A nanobody against a putative Photosystem II extrinsic protein

The target is a putative Photosystem II 12 kDa extrinsic protein, or possibly one domain of it.

Target sequence: MAIVVATLLFGLAGQSSAAAAPLQSDSSRAAAKAKSIPPPEERTDVNRASVAELLKIPGMTPSWAGRIVRFRPYRTKQDLLDRGVLPSDFYDRIKDYVIAHREKQ

The binder is a 125-residue nanobody, starting from this sequence: QVQLVESGGGSVQAGGSLRLSCAASGYTFSDFPTGWFRQAPGKEREGVAALDGFFGKTYYADSVKGRFTVSLDNAKNTVYLQMNSLKPEDTALYYCAALGLYLRNFLSPSIYDYWGQGTQVTVSA

Computed backbone of the complex, before any changes:
């Protein structure tokens, strides 16, 4: 996944945000992170999403997307962790981007 | 089309060393758990060593700890088992297993999806 946004913060804007524009401050970076977390109704359904849709999740790769598809279905997104499909650190990074819709809900 | 091919088996005298290799095609070892297992005639298959590529951790059965080392060469997409100070009790068919689940026991054969055909290790007294 390409991180185009970080280009302007490159090297100099580390801790001090001295590159100046309010857009590139720590609060601007925090707001950008908050905006990258979709609301529940826009989250990716791990039971139905295509591999292409899964790849839009930050940090997702083709191998991990294929693994999610391989072990379908999931009762809840917690199954990704409890069944050992994802390691805990990976699950924690993506859990806010996914949901598991069950058949007959 | 995942294929795992073990090599490096053979016959050695007790105290000797061997290095087993597991080369993969259609699969990249760096993402998921990999394990080495062995099965002697009439016995259950048992976990020997495992590598968790995501966390970079290794695991060993008590019977081989300090003598065996598992490692990964990403450039060659190959997992190795270095076996030193071999004993007759190490005689077995050795298997490479891949695509493991992240469950508590990486030395459990039930968590792995892909298996090689095995390479024989025979250690004479």
């Amino acid at each position: 996944m390409a991180i185009v946004v970080a280009t302007l913060l490159f090297g100099l804007a580390g801790q001090s945000s001295a590159a100046a524009a309010p857009l590139q401050s720590d609060s601007s970076r925090a707001a950008a992170k908050a905006k990258s977390i979709p609301p529940p109704e826009e989250r990716t359904d791990v039971n139905r999403a295509s591999v292409a849709e899964l790849l839009k999740i930050p940090g997702m790769t083709p191998s991990w997307a294929g693994r999610i598809v391989r072990f379908r279905p999931y009762r809840t997104k917690q199954d990704l962790l409890d069944r050992g499909v994802l390691p805990s650190d990976f699950y924690d990074r993506i859990k806010d981007y996914v949901i598991a819709h069950r058949e007959k809900q | 089309q995942v294929q795992l091919v073990e090599s490096g088996g053979g016959s050695v005298q007790a105290g000797g060393s061997l290095r087993l290799s597991c080369a993969a095609s259609g699969y990249t070892f760096s993402d998921f758990p990999t394990g080495w297992f062995r099965q002697a005639p009439g016995k259950e298959r048992e976990g020997v060593a495992a590598l968790d590529g995501f966390f970079g951790k290794t695991y060993y059965a008590d019977s081989v700890k300090g003598r065996f080392t598992v490692s990964l060469d990403n450039a060659k997409n190959t997992v190795y088992l270095q076996m030193n100070s071999l004993k007759p009790e190490d005689t077995a068919l050795y298997y490479c297993a891949a695509l493991g689940l992240y469950l508590r026991n990486f030395l459990s054969p039930s968590i792995y999806d892909y298996w090689g055909q095995g390479t024989q290790v025979t250690v004479s007294a």

The target site combines helical residues, including Ser63, Trp64, Arg67, Arg70, Phe71 and Phe90, with a loop from Gly84 to Pro87. Numbering is sequential along each chain, with no antibody scheme. All structures and binding effects here are computed estimates, untested by experiment.

Each candidate carries replacements in the nanobody and is compared with the reference, the best design so far.

1. Imagine a candidate differing from the starting design only by Leu101→Tyr. How would its affinity compare? It is predicted to be far lower. Leu101, in the CDR3 loop, rests against the target's Phe71 and Gly84, whereas the tyrosine candidate cannot be placed reliably. A longer, rigid ring may not fit there.

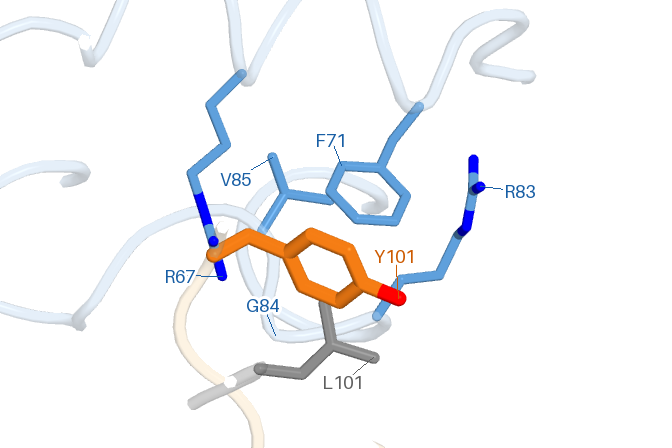
Leu101→Tyr on the reference pose near Phe71 and Gly84, with the old side chain gray, the new one orange and target residues blue. Only one of the repeated predictions is pictured each time, with dashes for its possible hydrogen bonds; the discussion ignores those that don't recur across predictions.

2. With Leu99→Trp and Leu103→Asp, which way does binding move? Downward, in the prediction. These CDR3 leucines touch the target's Arg70 and Gly84, respectively, and the candidate's pose is uncertain. Added bulk at 99 or charge at 103 could be responsible.

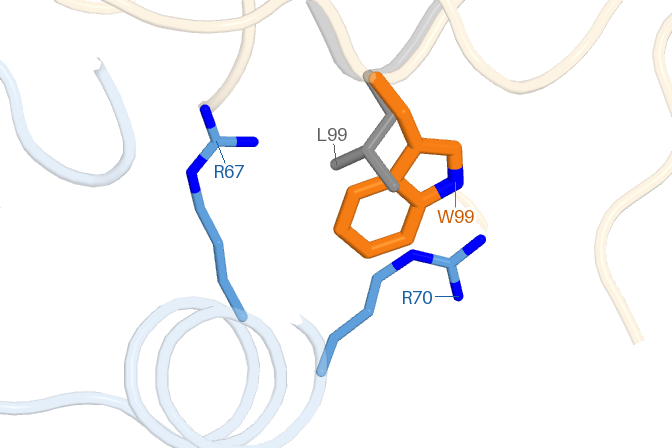
Leu99→Trp on the reference pose, near the target's Arg67 and Arg70.

3. How does Gly100→Glu with Leu101→Ala stack up against the reference? Far behind in predicted binding. The backbone of Gly100 hydrogen-bonds to the target's Arg67, and no dependable pose emerges after the change. Glutamate may crowd that spot, or alanine may be too short to cover the target's Phe71.

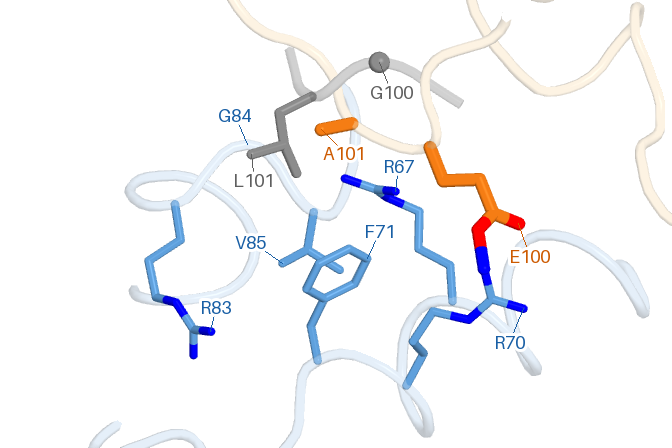
Gly100→Glu and Leu101→Ala near the target's Arg67, Phe71 and Gly84.

4. Is Leu103→Pro favourable or unfavourable for binding? Strongly unfavourable, as modelled. Leu103 lies against the target's Gly84, while the proline candidate has no trustworthy placement. Proline restricts the backbone and may distort this stretch of CDR3.

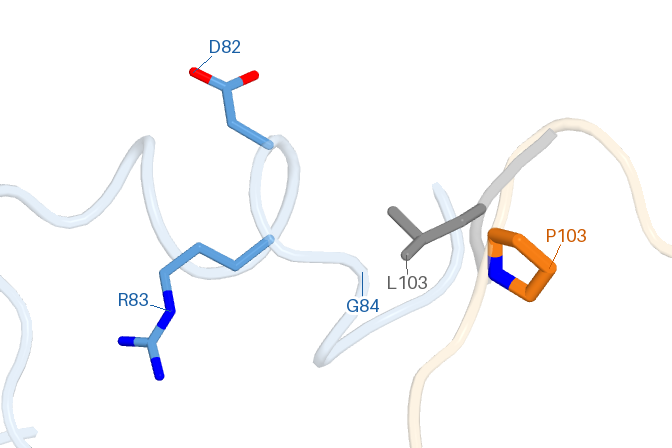
Leu103→Pro beside the target's Asp82, Arg83 and Gly84.

5. Suppose Leu101→Gly and Leu103→Phe are present. Does the nanobody become a poorer binder? Yes, a much poorer one is predicted. Both leucines meet the target's Gly84, and without them the pose is unresolved. Removing one side chain and enlarging the other could each spoil the fit.

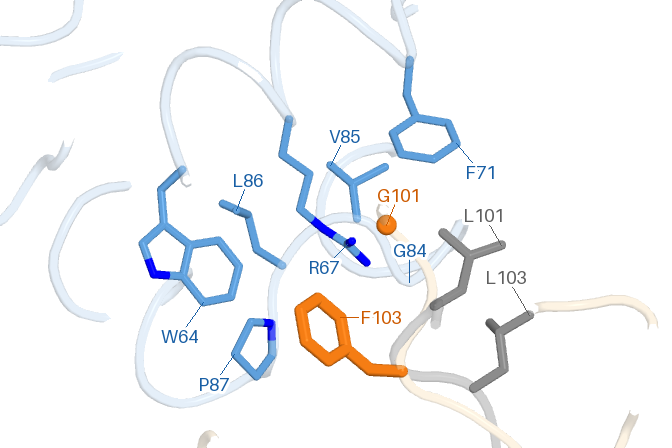
Leu101→Gly and Leu103→Phe on the reference pose, near the target's Phe71, Gly84 and Pro87.

6. Is binding enhanced by Tyr102→Phe with Tyr114→Ile? Yes, it is predicted to be, and this candidate becomes the reference. In CDR3, Phe102 keeps tyrosine's contacts with the target's Trp64, Gly84, Leu86 and Pro87, including a backbone-to-backbone hydrogen bond with Gly84, and also reaches Arg67. Ile114 only grazes the target's Arg70, to which Tyr114 hydrogen-bonds. Dropping a hydroxyl may suit the largely nonpolar surroundings of 102, but neither replacement can be credited alone.

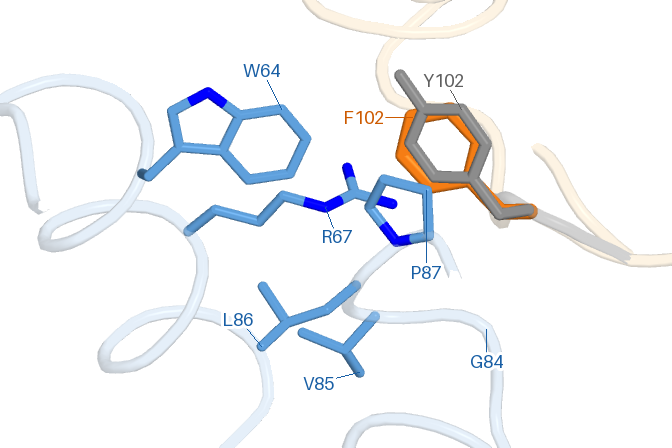
Tyr102→Phe among the target's Trp64, Arg67, Gly84, Leu86 and Pro87.

7. Imagine the new reference with only Phe102→Ala. How would affinity compare? The expected affinity is far lower. The ring spans the target's Trp64, Arg67 and the Gly84 loop, and with alanine the complex cannot be modelled reliably. A methyl group probably leaves that space unfilled.

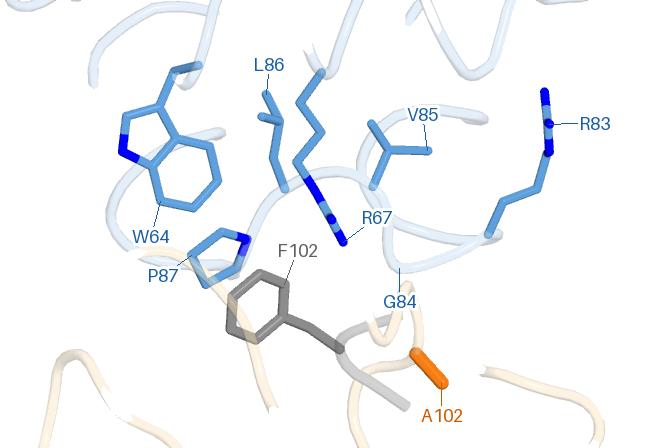
Phe102→Ala on the reference pose, near the target's Trp64, Leu86 and Pro87.

8. In which direction does Leu101→Tyr shift binding on this reference? Sharply downward, by prediction. Leu101 here touches the target's Val85 as well as Phe71 and Gly84, and tyrosine again leaves the pose in doubt. The repeat suggests a local misfit.

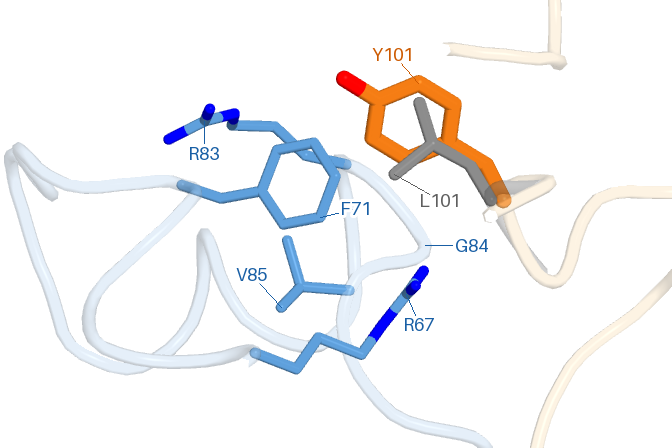
Leu101→Tyr beside the target's Phe71, Gly84 and Val85.

9. Where does Leu103→Ile stand against the reference? Behind it in computed binding. Leucine sits against the target's Gly84, whereas isoleucine merely brushes Asp82, Arg83 and Gly84. The side chains are equal in size, so shape seems to matter as well as hydrophobicity.

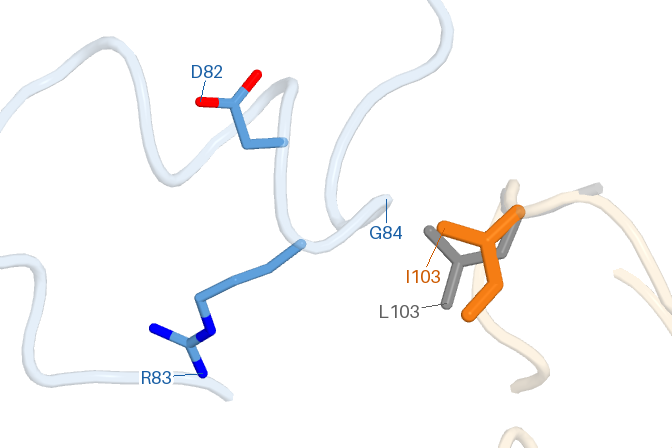
Leu103→Ile near the target's Asp82, Arg83 and Gly84.

10. Does Asp113→Arg favour binding or work against it? The prediction is favourable, and the replacement is carried forward. This CDR3 position keeps its contact with the target's Phe71 but gives up a salt bridge to Arg70. The nanobody's Asp31 also loses its hydrogen bond to the target's Ser63. Arginine can lie well against an aromatic ring, but the contacts do not explain the gain.

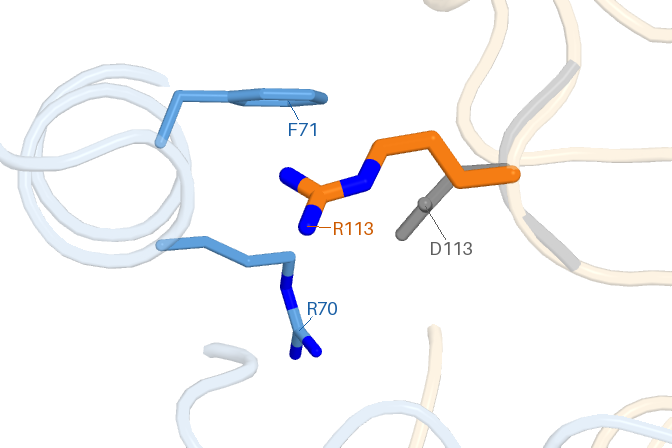
Asp113→Arg near the target's Arg70 and Phe71, with the earlier binder laid onto the new pose.

11. Would Leu99→Tyr with Gly100→Ser make a poorer binder? Yes, far poorer, in the model. Leu99 lies against the target's Arg70 and Phe71, and Gly100 bonds to Arg67, but the candidate finds no convincing pose. A ring at 99 or a side chain at 100 might crowd the target helix, though neither is tried alone.

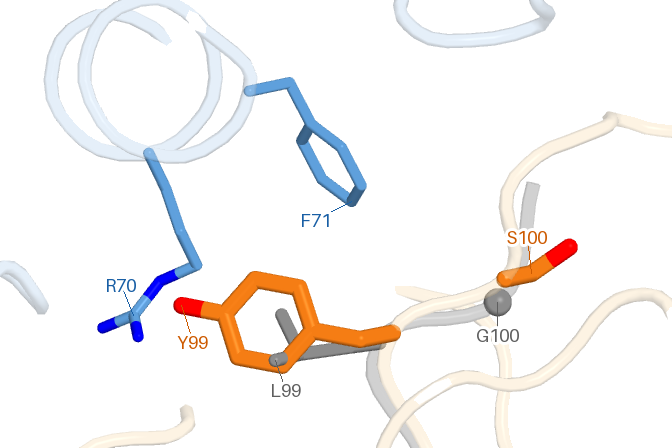
Leu99→Tyr and Gly100→Ser on the reference pose, near the target's Arg70 and Phe71.

12. Do Phe32→Ser and Phe102→Arg enhance binding? No, predicted binding is greatly diminished. Phe32, in CDR1, touches the target's Ser63, Trp64 and Arg67, sharing the last two with Phe102. With both rings gone, placement is unreliable. Lost nonpolar contact is a plausible cause, as is positive charge beside the target's Arg67.

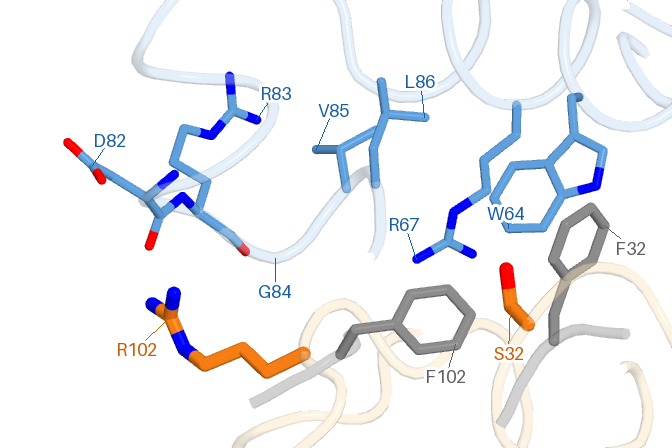
Phe32→Ser and Phe102→Arg on the reference pose, near the target's Trp64, Arg67 and Gly84.

13. Picture a candidate differing only by Phe32→Tyr. How does its affinity compare? It is computed to be much lower. Tyrosine adds just a hydroxyl, yet no firm pose results. The space by the target's Ser63, Trp64 and Arg67 may offer that group neither room nor a partner.

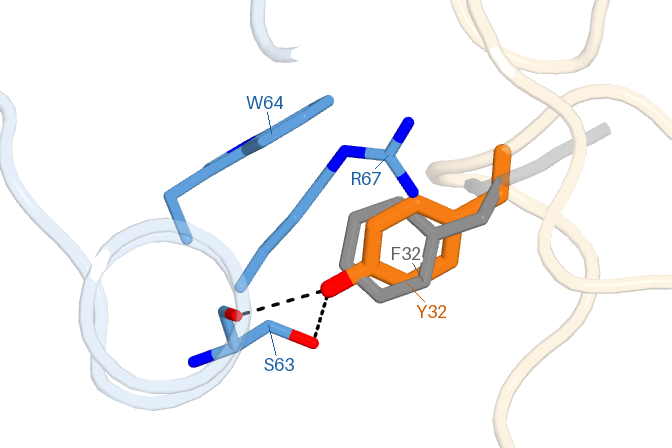
Phe32→Tyr beside the target's Ser63, Trp64 and Arg67.

14. Which way does binding go with Phe102→Pro and Arg113→Ile? Steeply downward, the prediction says. The reference's contacts, from 102 to the target's Trp64 and Gly84 loop and from 113 to Phe71, give way to an uncertain pose. Proline lacks both the aromatic ring and a backbone NH, which could suffice, but isoleucine's share is unknown.

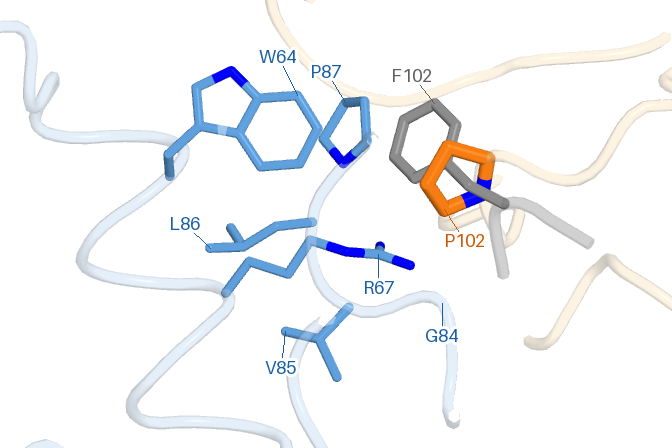
Phe102→Pro near the target's Trp64, Gly84 and Pro87.

15. How does Leu99→Glu stack up? Ahead in predicted binding, so it joins the reference. Glutamate keeps leucine's contacts with the target's Arg70 and Phe71 and adds salt bridges to Arg67 and Arg70. Its carbon stem probably preserves the fit while its negative tip complements the arginines.

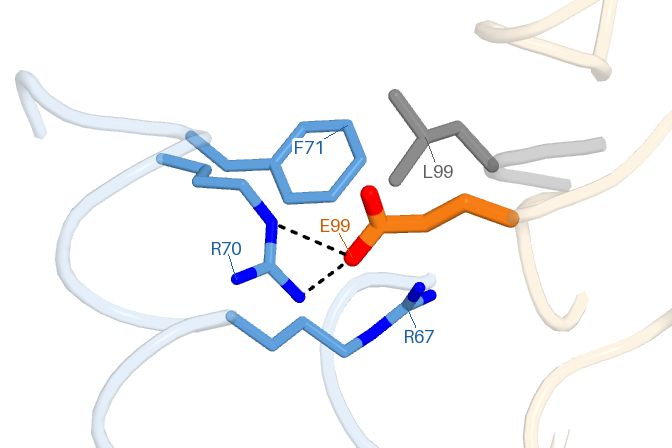
Leu99→Glu beside the target's Arg67, Arg70 and Phe71.

16. Is Phe102→Leu favourable or unfavourable? It is predicted to be very unfavourable. Leucine retains the contacts with the target's Trp64, Gly84, Leu86 and Pro87, and the backbone hydrogen bond, but misses Arg67. Elsewhere, the nanobody's Phe55 loses touch with the target's Pro87, and its Leu103 with Gly84. The broad ring apparently helps seat the surrounding interface.

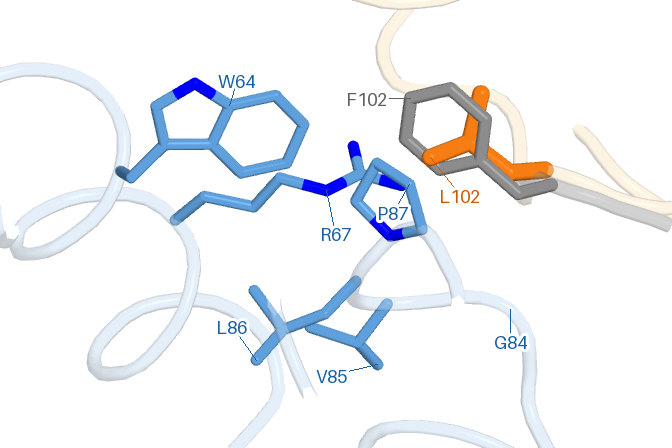
Phe102→Leu among the target's Trp64, Arg67, Gly84, Leu86 and Pro87.

The best design overall is candidate 15, carrying Leu99→Glu, Tyr102→Phe, Asp113→Arg and Tyr114→Ile. Its interface is modelled with confidence, and its predicted binding is far better than the starting design's.

Final sequence: QVQLVESGGGSVQAGGSLRLSCAASGYTFSDFPTGWFRQAPGKEREGVAALDGFFGKTYYADSVKGRFTVSLDNAKNTVYLQMNSLKPEDTALYYCAAEGLFLRNFLSPSIYRIWGQGTQVTVSA

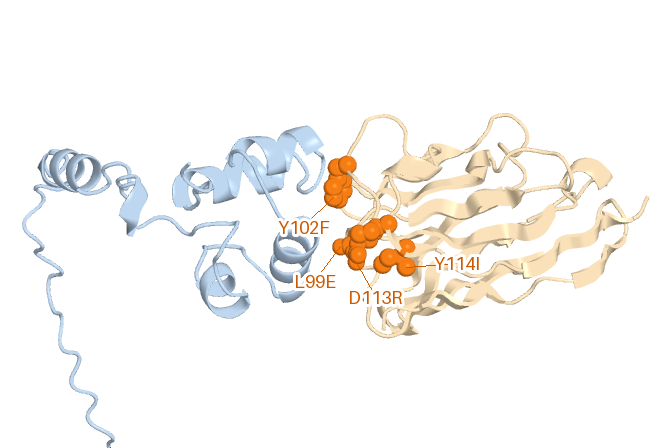
The final complex, with the target pale blue, the nanobody pale orange and side chains that differ from the start as orange spheres.

For this target, the predictions favor a closely fitted nonpolar core with an acidic residue alongside. Nanobody positions 32 and 102 suit phenylalanine, against the target's Trp64 and Arg67, with the backbone of 102 bonded to Gly84. Leucines at 101 and 103 cover the same target loop. Glutamate at 99 pairs with the target's Arg67 and Arg70, and arginine is preferred to aspartate at 113, beside Phe71. In CDR2, Phe54 and Phe55 add contact around the target's Pro87, although no alternatives are tried.

The predictions weigh against tyrosine at 32 or 101, a small or aliphatic side chain at 102, and proline or isoleucine at 103. Large rings at 99 and substitutes for Gly100 also look risky, though that evidence comes only from paired replacements.